The binder studied here, a nanobody, covers a glycine-containing loop and the neighbouring strands of a bacterial DUF5348 domain-containing protein. This surface mixes hydrophobic patches with charged side chains, most of them acidic.

Target sequence: MREGRLGYNCENGRYGLLSMDLWIDTEFHCGECMEVLVDDQWVKTRMEMNLAREWYLVGTPYCGDLEYVRARIPE

Starting nanobody: QGQLVESGGGLVQPGGSLRLSCADAGSLFSTSTLAWYRQAPGKERELVARINSNGRTDYADFVKGRFTISRDNAKSTLYLQMNSLKPEDTAMYYCARRWGGGFEVIYYWGQGTRVTVSA

Predicted structure:
Amino acid sequence: MREGRLGYNCENGRYGLLSMDLWIDTEFHCGECMEVLVDDQWVKTRMEMNLAREWYLVGTPYCGDLEYVRARIPE
Amino acid sequence: QGQLVESGGGLVQPGGSLRLSCADAGSLFSTSTLAWYRQAPGKERELVARINSNGRTDYADFVKGRFTISRDNAKSTLYLQMNSLKPEDTAMYYCARRWGGGFEVIYYWGQGTRVTVSA
Repeated sequence: MREGRLGYNCENGRYGLLSMDLWIDTEFHCGECMEVLVDDQWVKTRMEMNLAREWYLVGTPYCGDLEYVRARIPE
Repeated sequence: QGQLVESGGGLVQPGGSLRLSCADAGSLFSTSTLAWYRQAPGKERELVARINSNGRTDYADFVKGRFTISRDNAKSTLYLQMNSLKPEDTAMYYCARRWGGGFEVIYYWGQGTRVTVSA
């Protein structure tokens, strides 16, 4: 698992994954799966955008501002 | 399950201050993005301020530094400090918690607390 934090990538208008302030994935698309930390537990989730053009993570409280959410993806 | 209960509203003179509170009995308070919304008579509900789980804040333009959103995760309580109140701030104020549904964002609302700014 490659672990990092979500960060908004202003070059493409999407959230990506950063580790030690370096991009390890520059963009996530709708439907992409990942794990995120929710209340000290890793939760399987999916990146989505609603009609109001807000990014959110399905089955989690993370909606709108996803900056610094701890996330991990398969290697 | 988690209910949102607002308090601290009331009648205040222009230039005055109020501190709104929102108690959240939900188990995910500390990880939730929380917000204050308001609805004046005859208007649509509008965002006032929001605060994410790591403390990042965002304010509507009309706030102009007069209001401060904060959270106390130990008490599961959201606050709105309202200073320099104006008559146009008169509205029902709601706290909100959002959740990522399968196909849309779901909102959980409190019942609201009324703020009236009048001479």

All structures and binding changes described here come from a computational model of the interface, not from measurement. Residues are numbered sequentially along each chain, without an antibody numbering scheme.

All three binding loops take part at the start. In CDR1, Thr31 rests on target Val38. In CDR2, Asn52, Asn54 and Arg56 meet target Asp65, Glu67 and Tyr68. In CDR3, Arg98 pairs with target Glu54, and Trp99 lies across target Gly59, Thr60 and Pro61. Each candidate is compared with the baseline, the best design so far.

## Candidate 1

Binder Asn52 hydrogen-bonds to target Asp65, while Gly100 grazes target Tyr56, Thr60 and Cys63. What follows from swapping asparagine 52 to histidine and glycine 100 to tyrosine?

Result: Predicted affinity falls sharply, and the swaps are dropped. No reliable structure emerges, though a tyrosine could plausibly crowd the target loop.

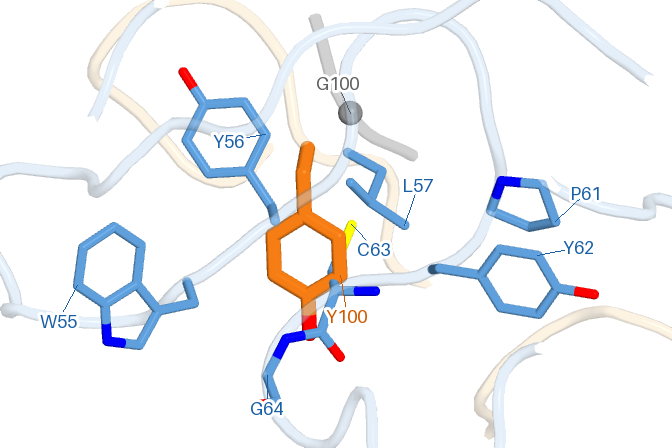
Glycine 100 to tyrosine, overlaid on the baseline pose, with the old residue gray, the new orange, and target residues including Tyr56 and Cys63 blue. Throughout, dashed lines are the polar contacts of just the one model drawn; a bond that most other predictions lack is treated as absent in the text.

## Candidate 2

What about asparagine 52 to tyrosine, beside target Asp65, with glycine 101 to methionine, where the glycine brushes target Tyr56 and Val58?

Result: The calculation strongly disfavors the pair. The binder's placement is uncertain, and neither swap can be blamed alone.

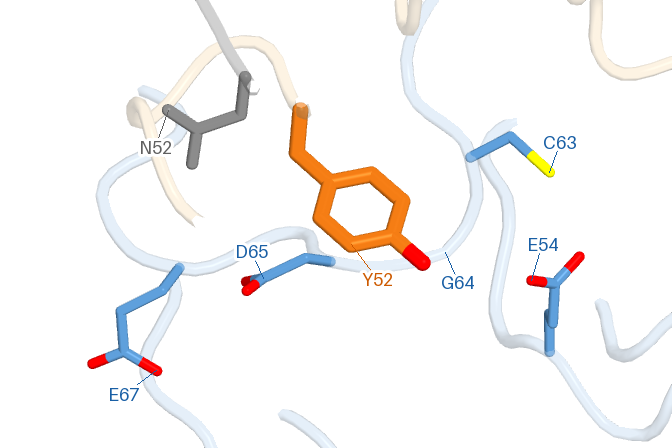
Asparagine 52 to tyrosine, near target Gly64 and Asp65.

## Candidate 3

Binder Thr33, Ser53 and Gly102 lightly touch target Cys63, Tyr62 and Tyr56 respectively, and Tyr107 has no regular partner. How do threonine 33 to valine, serine 53 to lysine, glycine 102 to alanine and tyrosine 107 to valine fare together?

Result: They are predicted to destabilize the complex, with no dependable contacts to say why.

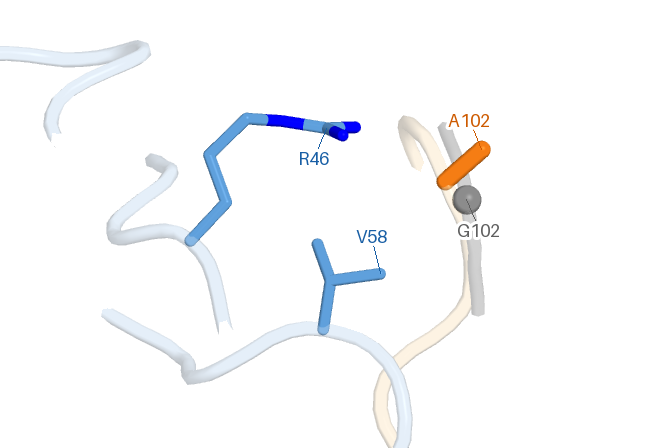
Glycine 102 to alanine, near target Arg46 and Val58.

## Candidate 4

Binder Gly102 only skims target Tyr56. What does glycine 102 to phenylalanine do alone?

Result: Predicted affinity falls, so the starting design remains the baseline. The geometry is unresolved, but a hydrophobic ring may be a poor match here.

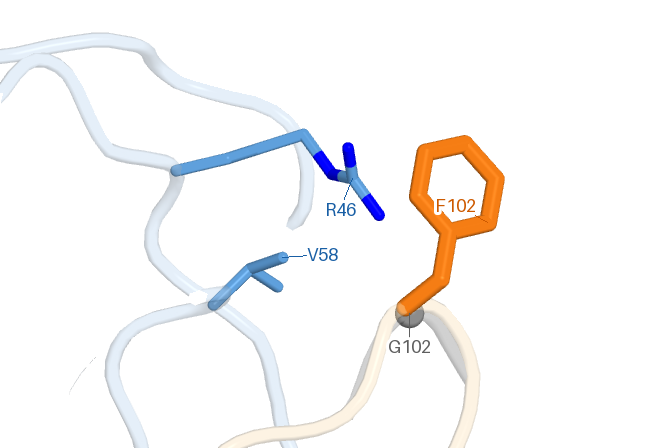
Glycine 102 to phenylalanine, near target Arg46 and Val58.

## Candidate 5

Binder Asn52 offers target Asp65 a hydrogen bond. What happens on changing asparagine 52 to phenylalanine?

Result: The swap is predicted to stabilize the complex and enters the baseline. The ring lies against target Gly64 and Asp65. Elsewhere, binder Leu28 gains contact with target Val38 and Asp39, and Thr33 bonds to the target's Cys63 backbone, while Asn54 leaves target Tyr68. Broader packing apparently outweighs the lost hydrogen bond.

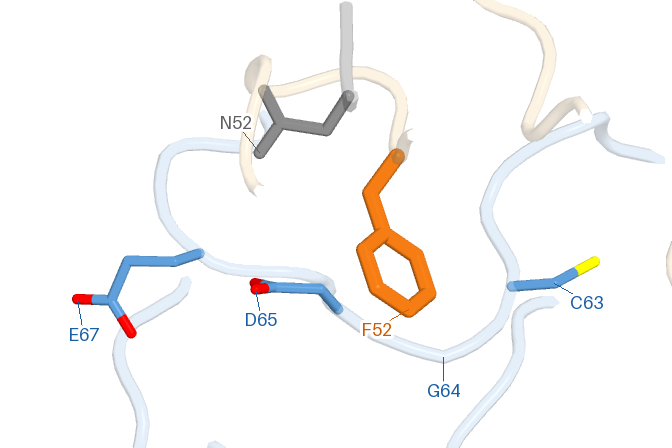
Asparagine 52 to phenylalanine, near target Gly64 and Asp65.

## Candidate 6

Binder Arg98 forms a salt bridge with target Glu54, and both touches target Cys63 and bonds to its backbone. How does arginine 98 to tyrosine compare?

Result: It is heavily disfavored and set aside. The model cannot place the binder securely, and losing the charge pair is a likely cause.

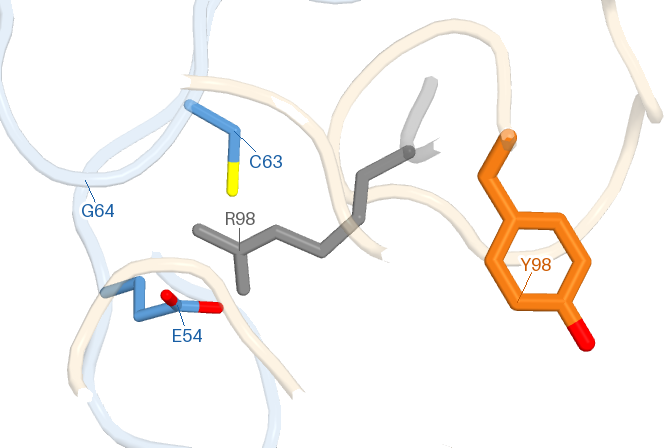
Arginine 98 to tyrosine, near target Glu54 and Cys63.

## Candidate 7

Binder Gly100 now makes backbone-to-backbone hydrogen bonds with target Gly59 and Thr60. What is the effect of glycine 100 to alanine?

Result: Predicted affinity drops steeply, and glycine stays. With no trustworthy pose, one can only suspect that the methyl group disturbs the close backbone approach in this baseline.

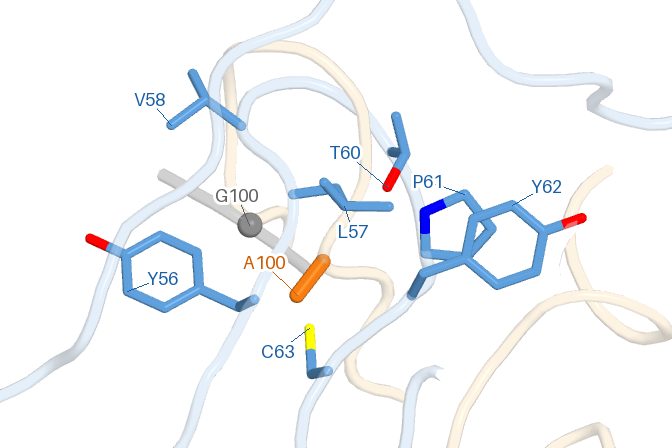
Glycine 100 to alanine, overlaid on the baseline pose near target Tyr56 and Thr60.

## Candidate 8

Binder Ser32 just reaches target Pro61. What comes of serine 32 to leucine?

Result: Predicted affinity is essentially unchanged, and the baseline stands. Leucine also only grazes Pro61, and binder Leu28 loses target Val38. The larger side chain seems to find little more to bury.

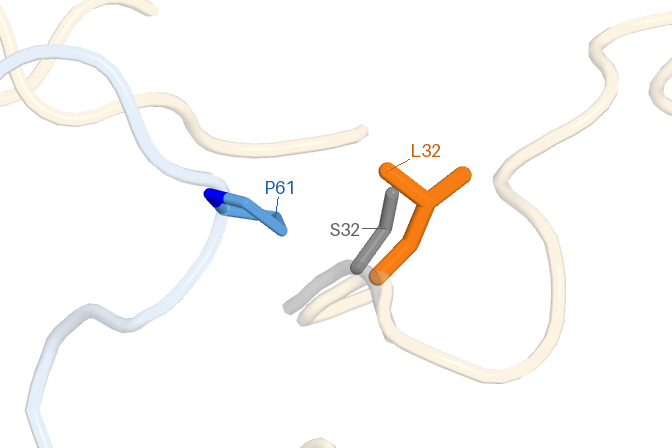
Serine 32 to leucine, near target Pro61.

## Candidate 9

Binder Arg50 and Arg98 both pair with target Glu54, Phe52 covers target Gly64 and Asp65, and Ser53 meets target Tyr62. What if we combine arginine 50 to histidine, phenylalanine 52 to valine, serine 53 to valine and arginine 98 to isoleucine?

Result: The set is predicted to destabilize the complex greatly. Its structure is uncertain, but removing both partners of Glu54 probably contributes.

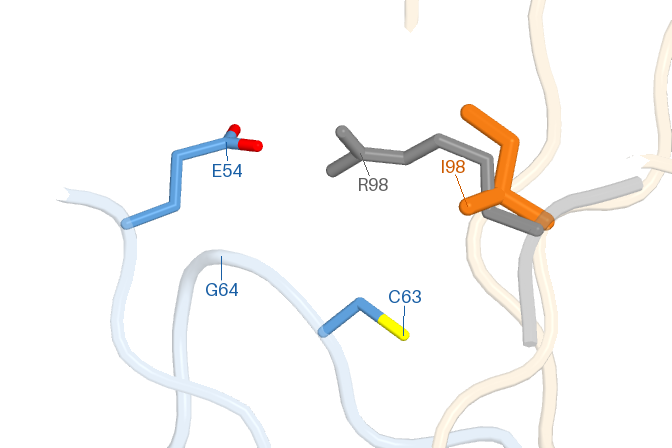
Arginine 98 to isoleucine, overlaid on the baseline pose near target Glu54 and Cys63.

## Candidate 10

Binder Phe52 sits on target Gly64 and Asp65, and Val105 on target Tyr56 and Cys63. How do phenylalanine 52 to leucine and valine 105 to methionine perform?

Result: The calculation strongly disfavors them and settles on no clear arrangement. Both positions stay hydrophobic, which suggests that shape matters for at least one.

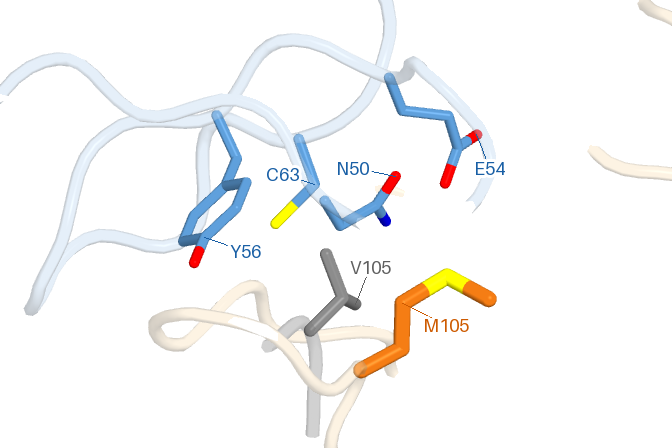
Valine 105 to methionine, overlaid on the baseline pose near target Tyr56 and Cys63.

## Candidate 11

Binder Asp58 has no lasting target contact, while Gly100 bonds to target Gly59 and Thr60. What does aspartate 58 to tyrosine do alongside glycine 100 to alanine?

Result: Predicted affinity falls far, and the binding geometry is unclear. The alanine could account for this, given its effect alone on the same baseline.

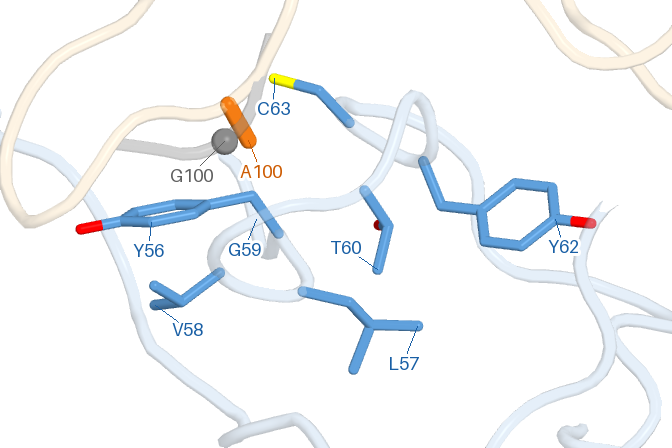
Glycine 100 to alanine, near target Gly59 and Thr60.

## Candidate 12

The backbone of binder Gly102 hydrogen-bonds to target Arg46, and binder Tyr107 lacks a consistent partner. What about glycine 102 to glutamate with tyrosine 107 to glutamate?

Result: Predicted affinity rises sharply, and both swaps join the baseline. Glu102 keeps the backbone bond and adds a salt bridge to Arg46, whereas Glu107 finds no stable contact. The new charge pair is the likelier explanation, although neither swap is tested alone.

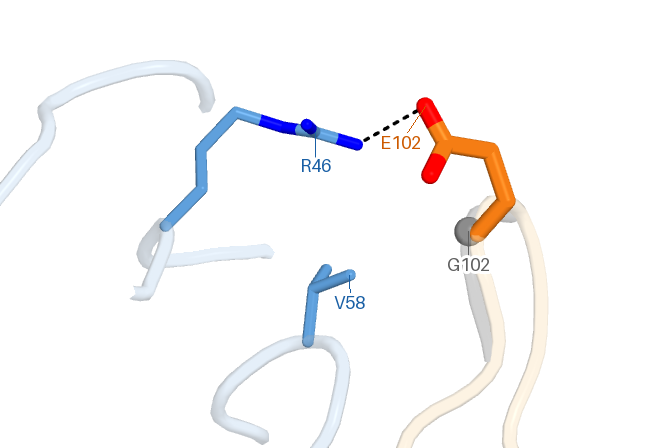
Glycine 102 to glutamate, near target Arg46 and Val58.

## Candidate 13

Binder Gly100 still bonds to the backbone of target Gly59 and Thr60. How does glycine 100 to alanine behave on this baseline?

Result: The calculation disfavors it, and it is not kept. Alanine preserves those bonds and touches target Tyr56, but binder Glu102 loses its backbone bond to target Arg46. The methyl group may shift the neighbouring part of CDR3.

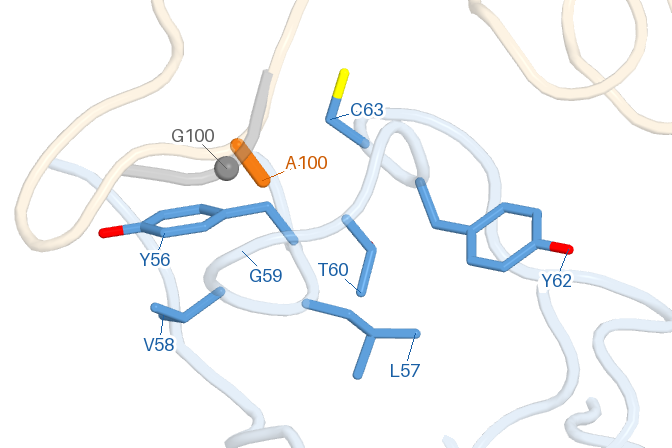
Glycine 100 to alanine, with target Tyr56, Gly59 and Thr60.

## Candidate 14

Binder Thr31 skims target Val38, Asp39, Pro61 and Tyr62, and Thr33 bonds to the target's Cys63 backbone. Binder Arg50 pairs with target Glu54, and Gly100 bonds to target Gly59 and Thr60. What is the net effect of threonine 31 to isoleucine, threonine 33 to serine, arginine 50 to tyrosine and glycine 100 to alanine?

Result: Together they are predicted to stabilize the complex, and all four are carried forward. Ile31 nestles against target Val38, Pro61 and Tyr62. Ser33 only brushes target Pro61 and Cys63, and Tyr50 has no regular partner. Ala100 keeps the backbone bonds and meets target Tyr56.

Hydrophobic packing by isoleucine may repay the lost polar contacts, but no swap can take the credit. Since the alanine is disfavored alone, it is probably either offset or accommodated by the others.

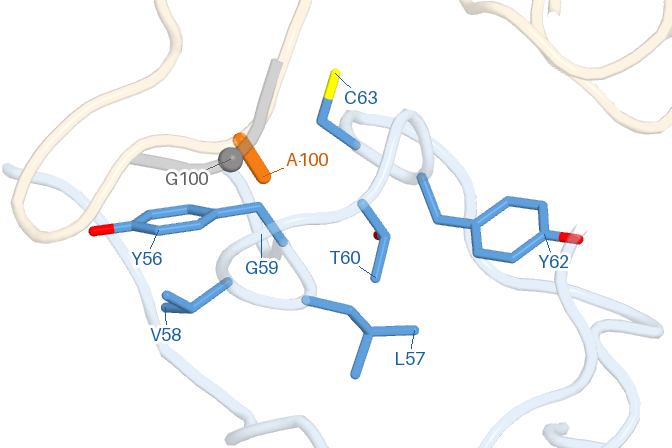
Glycine 100 to alanine, beside target Tyr56, Thr60 and Cys63.

## Candidate 15

Binder Asn54 hydrogen-bonds to the target's Asp65 and Glu67 backbone, while Trp99 covers target Gly59, Thr60 and Pro61. What follows from asparagine 54 to lysine and tryptophan 99 to serine?

Result: Predicted affinity plunges. Lysine leans on target Tyr68 without either hydrogen bond, serine scarcely reaches the target loop, and binder Leu28 loses target Val38. The missing bonds and the missing ring probably both matter.

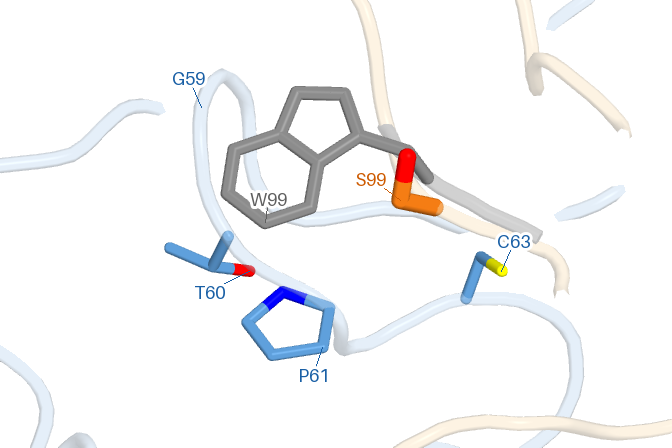
Tryptophan 99 to serine, near target Gly59, Thr60 and Pro61.

## Candidate 16

Binder Ser32 grazes target Pro61, and Gly101 grazes target Tyr56 and Val58. Binder Asn54 bonds to target Asp65 and Glu67, and Glu104 to target Asn50 and Tyr56. How do serine 32 to glycine, asparagine 54 to serine, glycine 101 to alanine and glutamate 104 to aspartate fare?

Result: They are strongly disfavored, with no reliable model of the complex. The shorter side chains at 54 and 104 may fall short of their partners.

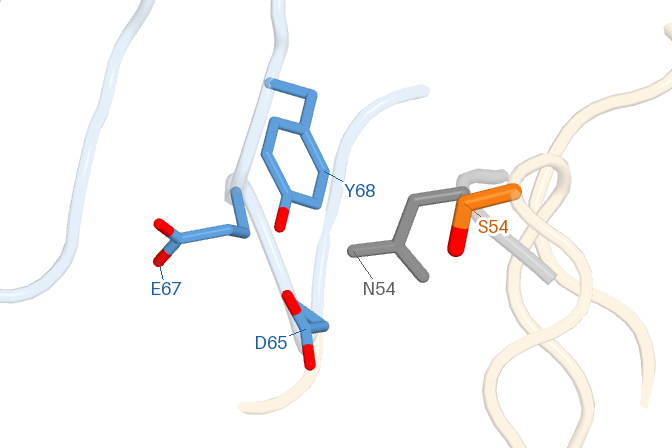
Asparagine 54 to serine, overlaid on the baseline pose near target Asp65, Glu67 and Tyr68.

## Candidate 17

Binder Leu28 rests on target Val38, Asp39 and Pro61. Binder Glu104 bonds to target Asn50 and makes a backbone hydrogen bond with target Tyr56. What about leucine 28 to methionine with glutamate 104 to leucine?

Result: The pair is predicted to destabilize the complex severely. Methionine retains only Val38, and leucine makes just a glancing contact with Tyr56. Lost hydrogen bonds and reduced packing may share the blame.

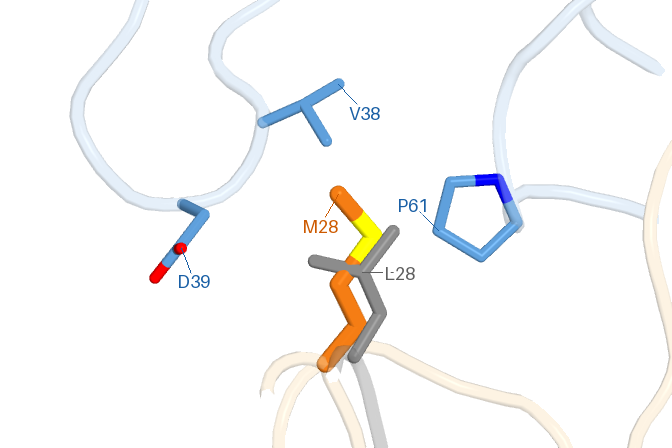
Leucine 28 to methionine, near target Val38, Asp39 and Pro61.

## Candidate 18

Binder Ile31 contacts target Val38, Pro61 and Tyr62, and Asn54 bonds to target Asp65 and Glu67. Binder Ala100 and Val105 both touch target Tyr56 and the adjoining loop. What happens with isoleucine 31 to valine, asparagine 54 to tyrosine, alanine 100 to valine and valine 105 to tryptophan?

Result: Predicted affinity falls steeply, and the baseline holds. The pose is uncertain, so crowding around Tyr56 and the loss of asparagine's bonds are only possible reasons.

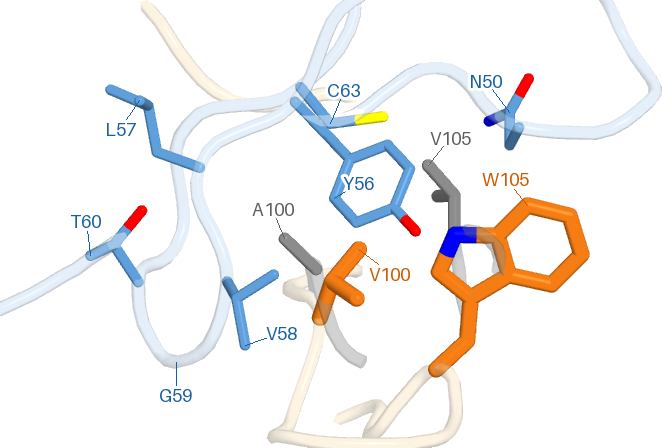
Alanine 100 to valine and valine 105 to tryptophan, near target Asn50, Tyr56 and Cys63.

## What the predictions favor

The best design is candidate 14, whose predicted affinity is far above that of the start. It carries Ile31, Ser33, Tyr50, Phe52, Ala100, Glu102 and Glu107.

Final nanobody: QGQLVESGGGLVQPGGSLRLSCADAGSLFSISSLAWYRQAPGKERELVAYIFSNGRTDYADFVKGRFTISRDNAKSTLYLQMNSLKPEDTAMYYCARRWAGEFEVIEYWGQGTRVTVSA

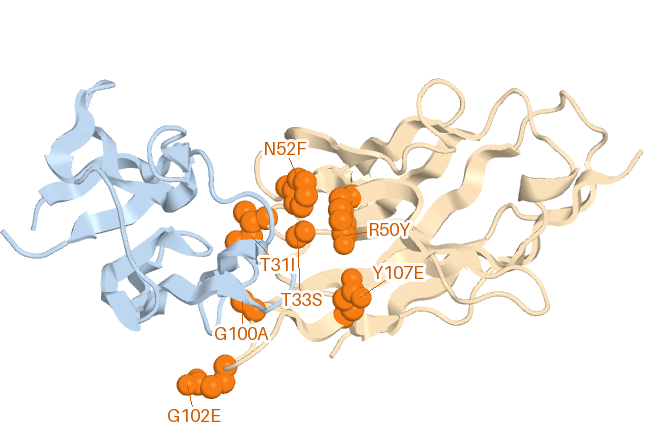
The final complex, with the target pale blue, the binder pale orange and side chains that differ from the start as orange spheres.

The predictions favor a binder that matches charge locally: Arg98 against target Glu54, Arg56 against target Asp65, and Glu102 against target Arg46. They also favor well-shaped hydrophobic cover, with Trp99 across the target loop, Phe52 over target Gly64 and Asp65, Leu28 and Ile31 on target Val38 and Pro61, and Val105 against target Tyr56 and Cys63.

Binder Asn54 and Glu104 supply hydrogen bonds that appear worth keeping, although they change only in combination with other swaps. Position 100 bonds to the target backbone and seems best kept small, with even alanine favored only as part of one combination.

The calculations argue against removing Arg98, putting a hydrophobic ring at 102, and combinations that shrink Trp99 or add bulk at 101 or 105.